Designing a minibinder for D-aminoacyl-tRNA deacylase

The target is a eukaryotic D-aminoacyl-tRNA deacylase, an enzyme that removes D-amino acids mistakenly attached to tRNA. The site is a strand on its surface, together with a neighbouring helix and loops.

Target sequence: MKAVVQRVVKASVCVGEEQVSSIGRGLCVLLGISAEDTQSDADYIINKILHLRLFDDENGRAWSKNVMDLDYEVLCVSQFTLQCILKGNKPDFHMAMPAELAEPFYNNILENMRSIYKPELIKDGKFGASMQVHIQNNGPVTIELISPSPTTDPRLTSKQEKQQQWKEKKRSKGPSESSRKSGQWHQREPNSSSGAEGDVSSEKEA

Starting binder, 73 residues: SSRSYRIRATFRDKDGDIVTLDLREVNGKWYVLDNGEWVEVTSADLKSDNKILREAAEFLIANGLLPPPEDAQ

Here is the predicted structure of the unmutated complex.
Amino acid sequence: MKAVVQRVVKASVCVGEEQVSSIGRGLCVLLGISAEDTQSDADYIINKILHLRLFDDENGRAWSKNVMDLDYEVLCVSQFTLQCILKGNKPDFHMAMPAELAEPFYNNILENMRSIYKPELIKDGKFGASMQVHIQNNGPVTIELISPSPTTDPRLTSKQEKQQQWKEKKRSKGPSESSRKSGQWHQREPNSSSGAEGDVSSEKEA
Amino acid sequence: SSRSYRIRATFRDKDGDIVTLDLREVNGKWYVLDNGEWVEVTSADLKSDNKILREAAEFLIANGLLPPPEDAQ
Repeated sequence: MKAVVQRVVKASVCVGEEQVSSIGRGLCVLLGISAEDTQSDADYIINKILHLRLFDDENGRAWSKNVMDLDYEVLCVSQFTLQCILKGNKPDFHMAMPAELAEPFYNNILENMRSIYKPELIKDGKFGASMQVHIQNNGPVTIELISPSPTTDPRLTSKQEKQQQWKEKKRSKGPSESSRKSGQWHQREPNSSSGAEGDVSSEKEA
Repeated sequence: SSRSYRIRATFRDKDGDIVTLDLREVNGKWYVLDNGEWVEVTSADLKSDNKILREAAEFLIANGLLPPPEDAQ
């Protein structure tokens, strides 16, 4: 399951010329349901929407308050196109949950959010309609969420040696402008040779 | 296969620059994408000279996804 969460000053949904819903301050959420999604995926996304600390506190400190702490609103919009796969420049949406299955799944997500938070503060678009979504982002702050899944991402299965090499390189390069270490500093050296490289991909399922 | 949580945060920092944090949790550890490489983020990175690591640590600690730093504050 995928969600795009935007922190807003206001947001609204129009179908044709009719405004079907609106919120003030809070979160606008575009939600893409996959054919393989389960209640576990929904629970993850719901938890993150409601509990991520995306708002400042009263002193202007960032990442301090969640949407519920401030009694702010949530506008959800079903957006199956978030389940896009590209075949060249042609989008493919075959991984999206079929609309007849997605609608009750989506409505259950809204009911769950309303149960956890406040029903009057969880707003919806119109499922399956052609919608105009008006968003005034506050920041900007945009969060993409992807629910847990098994992964075969080769970059994370690279050897611990490669991970060690990453840390060594980052730390030796990090303090470039730091304090005055009277070191051997070349002011015109264009690059340095480095032999660090990862190799094998690998994955392991649970 | 390892289980993976993904959060991508895009926001304007205090200097007006756009920051993108591409965050991944694998087996209880958090990583940020920095210059095409996945780098482990720890709470000590609040003091990193690398902005991406510093911003990632701040976000993750504030959200309770990493522990508070050890007395370094």

The binder's first strand pairs with the target backbone from P140 to I146, while its second helix rests against target L52, R53, L54 and W63. All structures and outcomes here are computed rather than measured, so real binding may differ. Each design makes one replacement in the best design so far and is compared with it.

The first replacement, E37D, shortens an acidic side chain in the binder's fourth strand that has no lasting contact with the target. Predicted affinity stays about level. The binder shifts, D37 forms a salt bridge with target K162, and binder T42 hydrogen bonds to target K159. Such polar contacts compete with water, which may be why they add little.

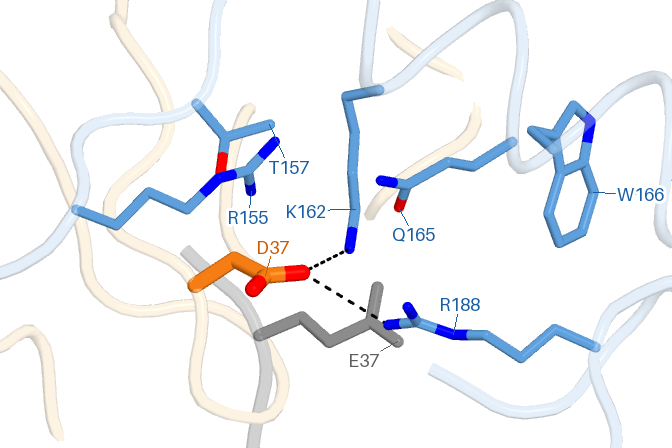
E37D near target K162, Q165 and W166, with the old side chain in gray, the new one in orange and target residues in blue. Here and below, any dashes link polar atoms that lie close in one sampled model; the text goes by what most predictions agree on, which may be fewer bonds.

I7V trims a methyl group from a first-strand residue that lies against target L145. On this prediction, binding would be weaker. V7 still reaches L145, and in the shifted pose binder R3 gains a hydrogen bond to the backbone of target P148. Valine probably fits the space less snugly than isoleucine.

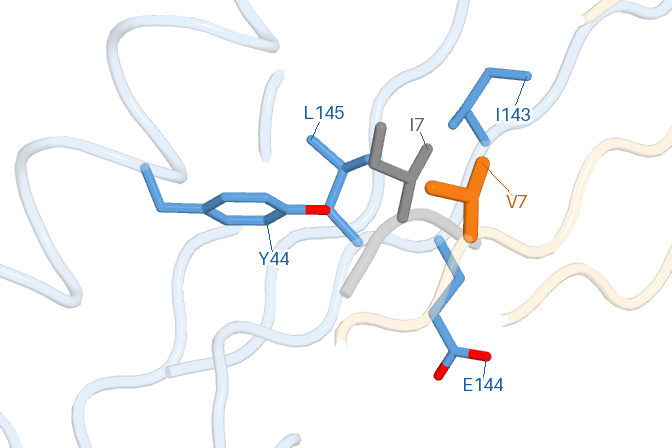
I7V with target Y44, I143, E144 and L145.

In the binder's second helix, A62 touches target W63 and hydrogen bonds through its backbone to target R53. Consider A62V, which is expected to worsen binding sharply. No reliable arrangement of the complex emerges. A branched side chain may be too bulky this close to the tryptophan.

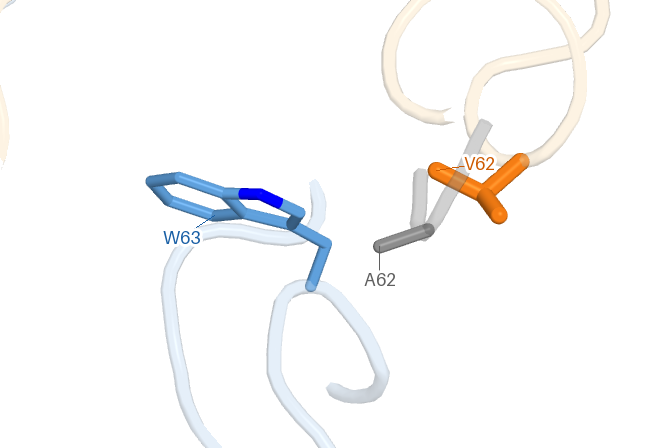
A62V beside target W63.

D34Y puts an aromatic ring on the binder's third strand, where the aspartate has no consistent target partner. The modelled variant binds about as well as the best design so far. The pose moves, but Y34 finds no steady partner either, suggesting that it lies outside the interface.

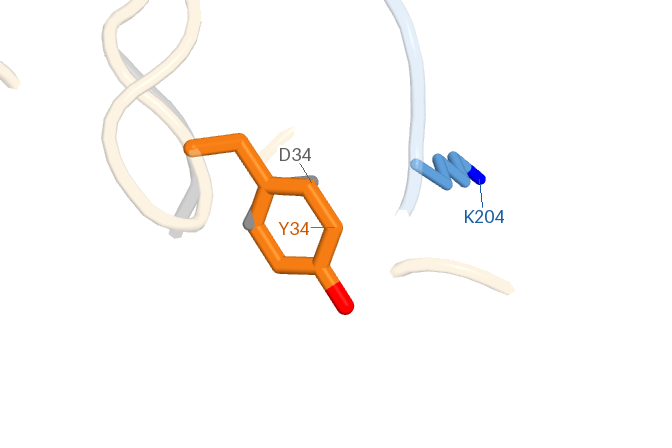
D34Y and target K204, with the old binder laid onto the new pose.

F59P replaces a ring in the binder's second helix that rests on target L54 and W63. With this replacement, the complex is predicted to form less readily. The binder moves, and P59 touches W63 but not L54. Lost hydrophobic contact is a likely cause, and proline may also strain the helix.

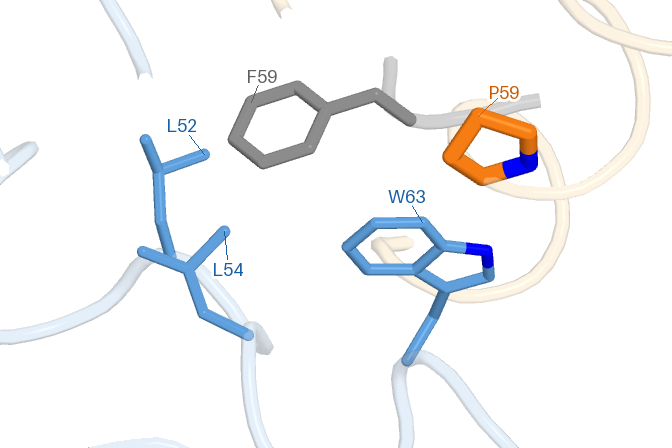
F59P with target L52, L54 and W63.

Back on the first strand, F11I swaps the ring that contacts target W63 and V141 for a branched aliphatic side chain. The result is a loss of predicted affinity. I11 keeps the same partners, so the contacts alone do not explain it. A flat ring may simply match this surface better.

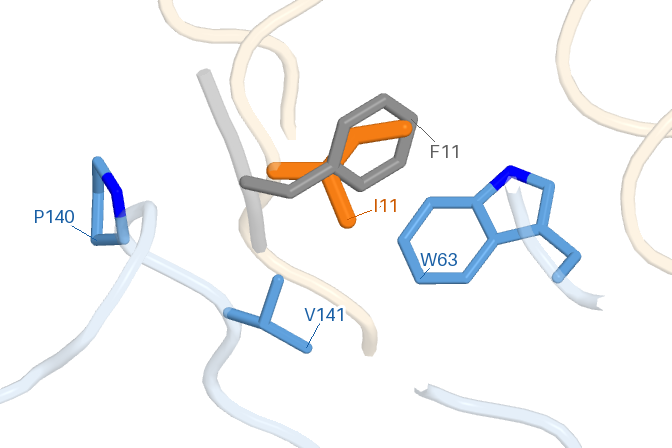
F11I with target W63, P140 and V141.

R12H alters the next binder residue, which leans on target P140 and shares a backbone hydrogen bond with it. Binding would be weaker on this prediction. H12 still touches P140, but the pose shifts and the hydrogen bond goes. Binder F11 also loses target V141, and binder I18 loses P140, so this end of the pairing appears to loosen.

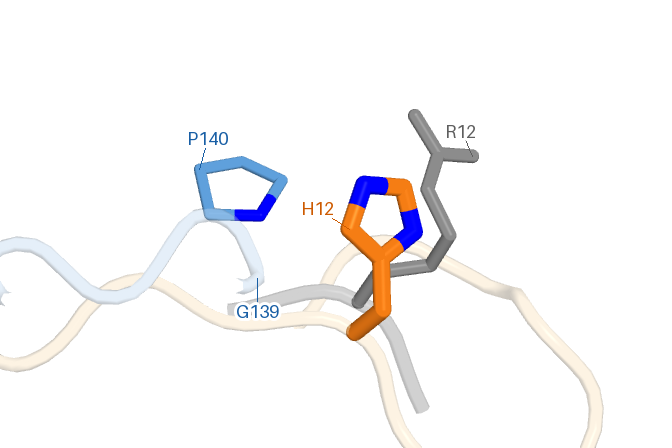
R12H by target G139 and P140, with the old binder laid onto the new pose.

Now consider R12K, which offers target P140 a lysine in place of the same arginine. It is expected to leave binding much as it is. K12 keeps both the packing and the backbone bond, suggesting that another long, positive side chain can stand in. The shifted pose also brings binder T42 against target K159, and binder D45 and L53 against target K162, without clear benefit. Arginine stays.

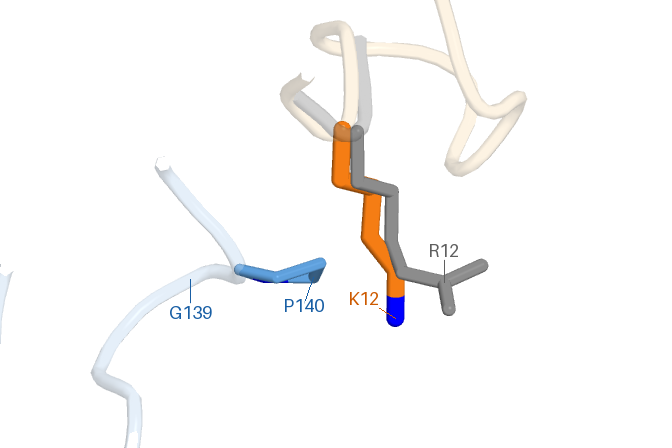
R12K by target G139 and P140, with the old binder laid onto the new pose.

R12N exchanges that arginine on target P140 for a short, neutral amide. This variant behaves as a poorer binder in the prediction. The pose changes, N12 only grazes target G139 and P140, and binder I18 loses its contact with P140. Asparagine probably lacks the reach to lie along the proline and steady the backbone pairing.

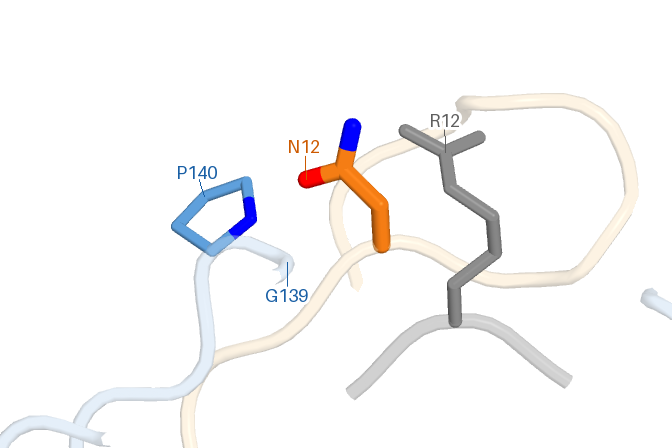
R12N with target G139 and P140.

F59A cuts the binder ring that covers target L54 and W63 down to a methyl group. With this change, the complex is expected to form far less readily. The binder can no longer be placed with confidence. Since alanine suits helices, the missing hydrophobic bulk is the likelier cause, though it is unclear why proline costs less.

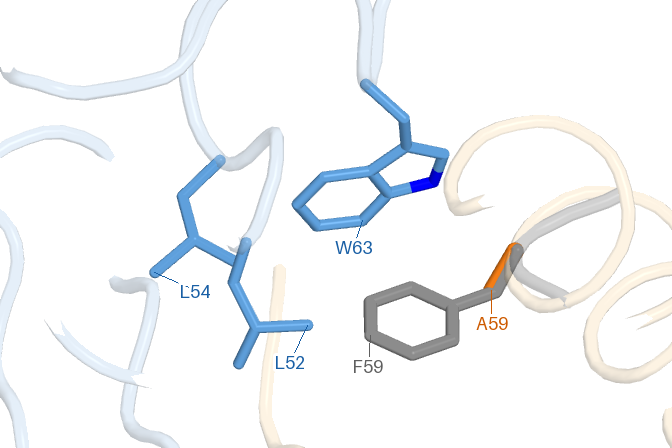
F59A with target L52, L54 and W63, the variant laid onto the earlier design's pose.

I7F enlarges the first-strand side chain that meets target L145. Predicted affinity falls steeply. F7 still touches L145, but the binder sits differently, perhaps to make room for the ring. Taken with the valine result, this suggests a space suited to isoleucine's size and shape.

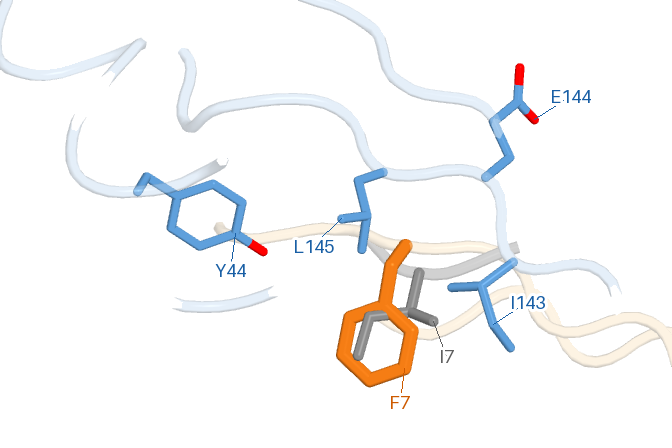
I7F with target Y44, I143, E144 and L145.

N63V removes an amide in the binder's second helix that nestles against target L52 and R53 and hydrogen bonds to the R53 backbone. On this prediction, binding would be much weaker. There is no dependable pose to inspect, but valine's side chain cannot make that hydrogen bond, which may be an important anchor.

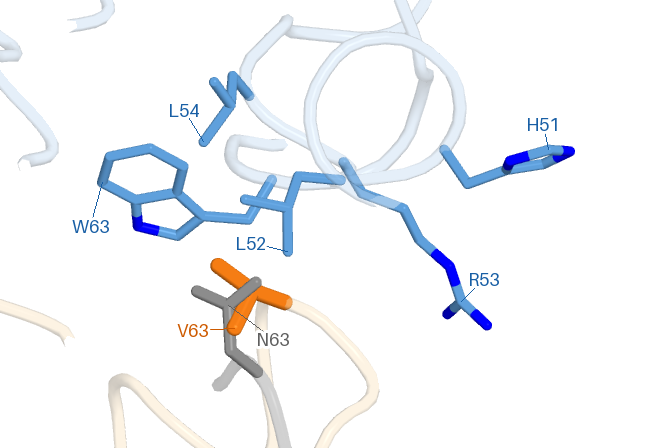
N63V among target H51, L52, R53, L54 and W63.

Take F11L next, which puts leucine where the binder's phenylalanine meets target W63 and V141. It is expected to worsen binding greatly, and the binder's placement becomes uncertain. Both leucine and isoleucine fall short, so hydrophobicity alone seems insufficient without the broad aromatic face.

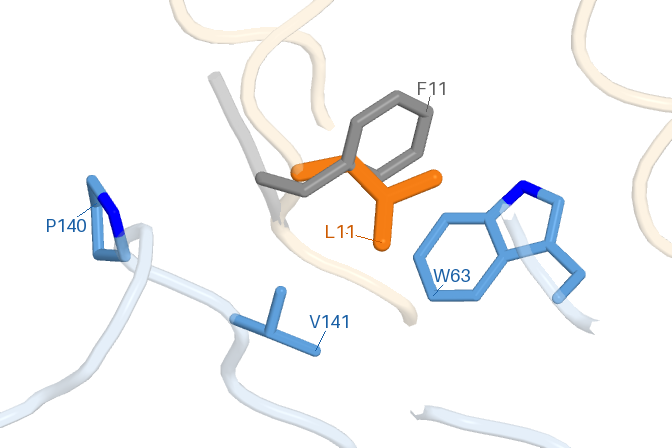
F11L with target W63, P140 and V141, the variant laid onto the earlier design's pose.

A62G removes the methyl group that touches target W63, at the helix position whose backbone bonds to target R53. The modelled variant behaves as an improved binder and becomes the best design so far. G62 keeps the bond to R53 and gives up the W63 contact as the pose adjusts. Given the valine result, space here looks tight, and glycine may let the helix settle more comfortably.

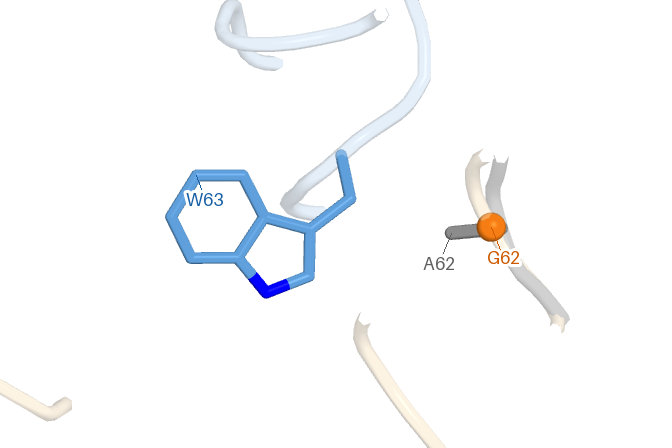
A62G beside target W63, with the old binder laid onto the new pose.

With G62 in place, S4L changes a serine early in the first strand that only brushes target P148, S149 and D153. The complex is predicted to form far more readily, and this replacement is carried forward too. L4 makes a backbone hydrogen bond with the backbone of target S149. In the new pose, binder R8 regains its packing against target E144, and binder F59 trades target L54 for I143. Leucine may favor an extended backbone that lengthens the strand pairing, an indirect role for its side chain.

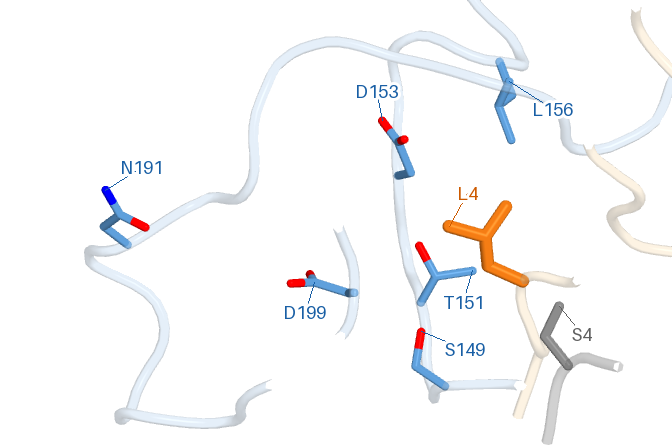
S4L near target S149, T151, D153 and L156.

V26I adds a methyl group to a second-strand binder residue that now lies against target G183. Predicted affinity is about unchanged, so valine stays. The pose shifts and I26 has no persistent target contact, which suggests that the G183 contact contributes little.

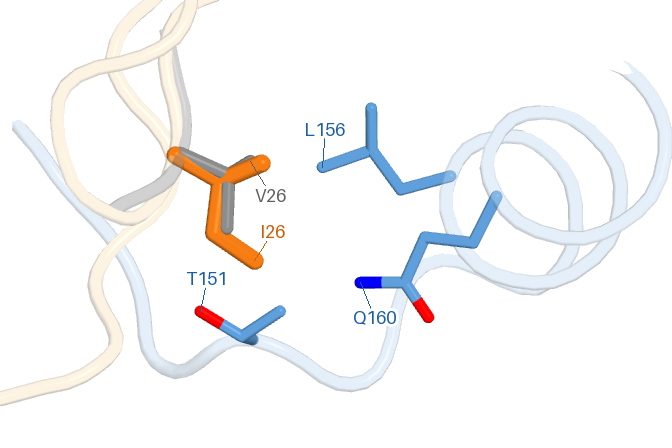
V26I with target T151, L156 and Q160, the old binder laid onto the new pose.

The best design overall carries S4L and A62G. It is predicted to bind far better than the start, with a confidently modelled interface.

Final binder sequence: SSRLYRIRATFRDKDGDIVTLDLREVNGKWYVLDNGEWVEVTSADLKSDNKILREAAEFLIGNGLLPPPEDAQ

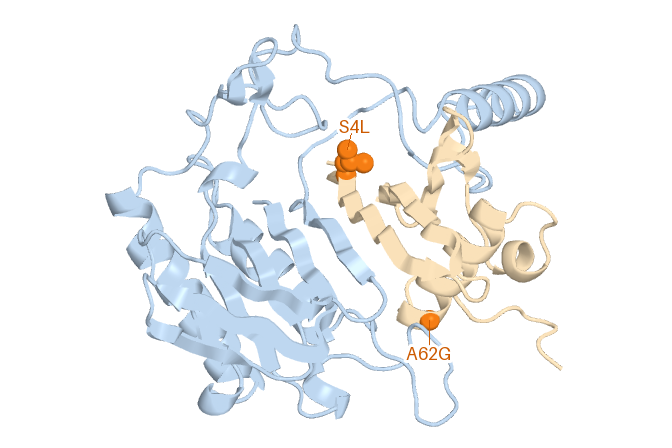
The final complex, with the target in pale blue, the binder in pale orange and side chains that differ from the start as orange spheres.

For this target, the predictions favor a binder strand that pairs along a long stretch of backbone. In the final design, binder S2, L4, R8, T10 and R12 bond to target T151, S149, E144, T142 and P140, respectively. Along that strand they favor leucine over serine at position 4, isoleucine at 7 against target L145, phenylalanine at 11 against target W63 and V141, and a long, positive arginine or lysine at 12. Binder Y5 on target Y44 and P148, and the salt bridge from binder R8 to target E144, also feature, though neither position is varied.

On the binder's second helix, the predictions favor phenylalanine at 59 against target W63 and I143, glycine at 62, and asparagine at 63 to bond with the backbone of target R53. They argue against losing the ring at binder position 11 or 59, resizing 7, shortening 12 to histidine or asparagine, or putting valine at 62 or 63. The replacements tried at outlying positions 26, 34 and 37 make little difference to predicted binding.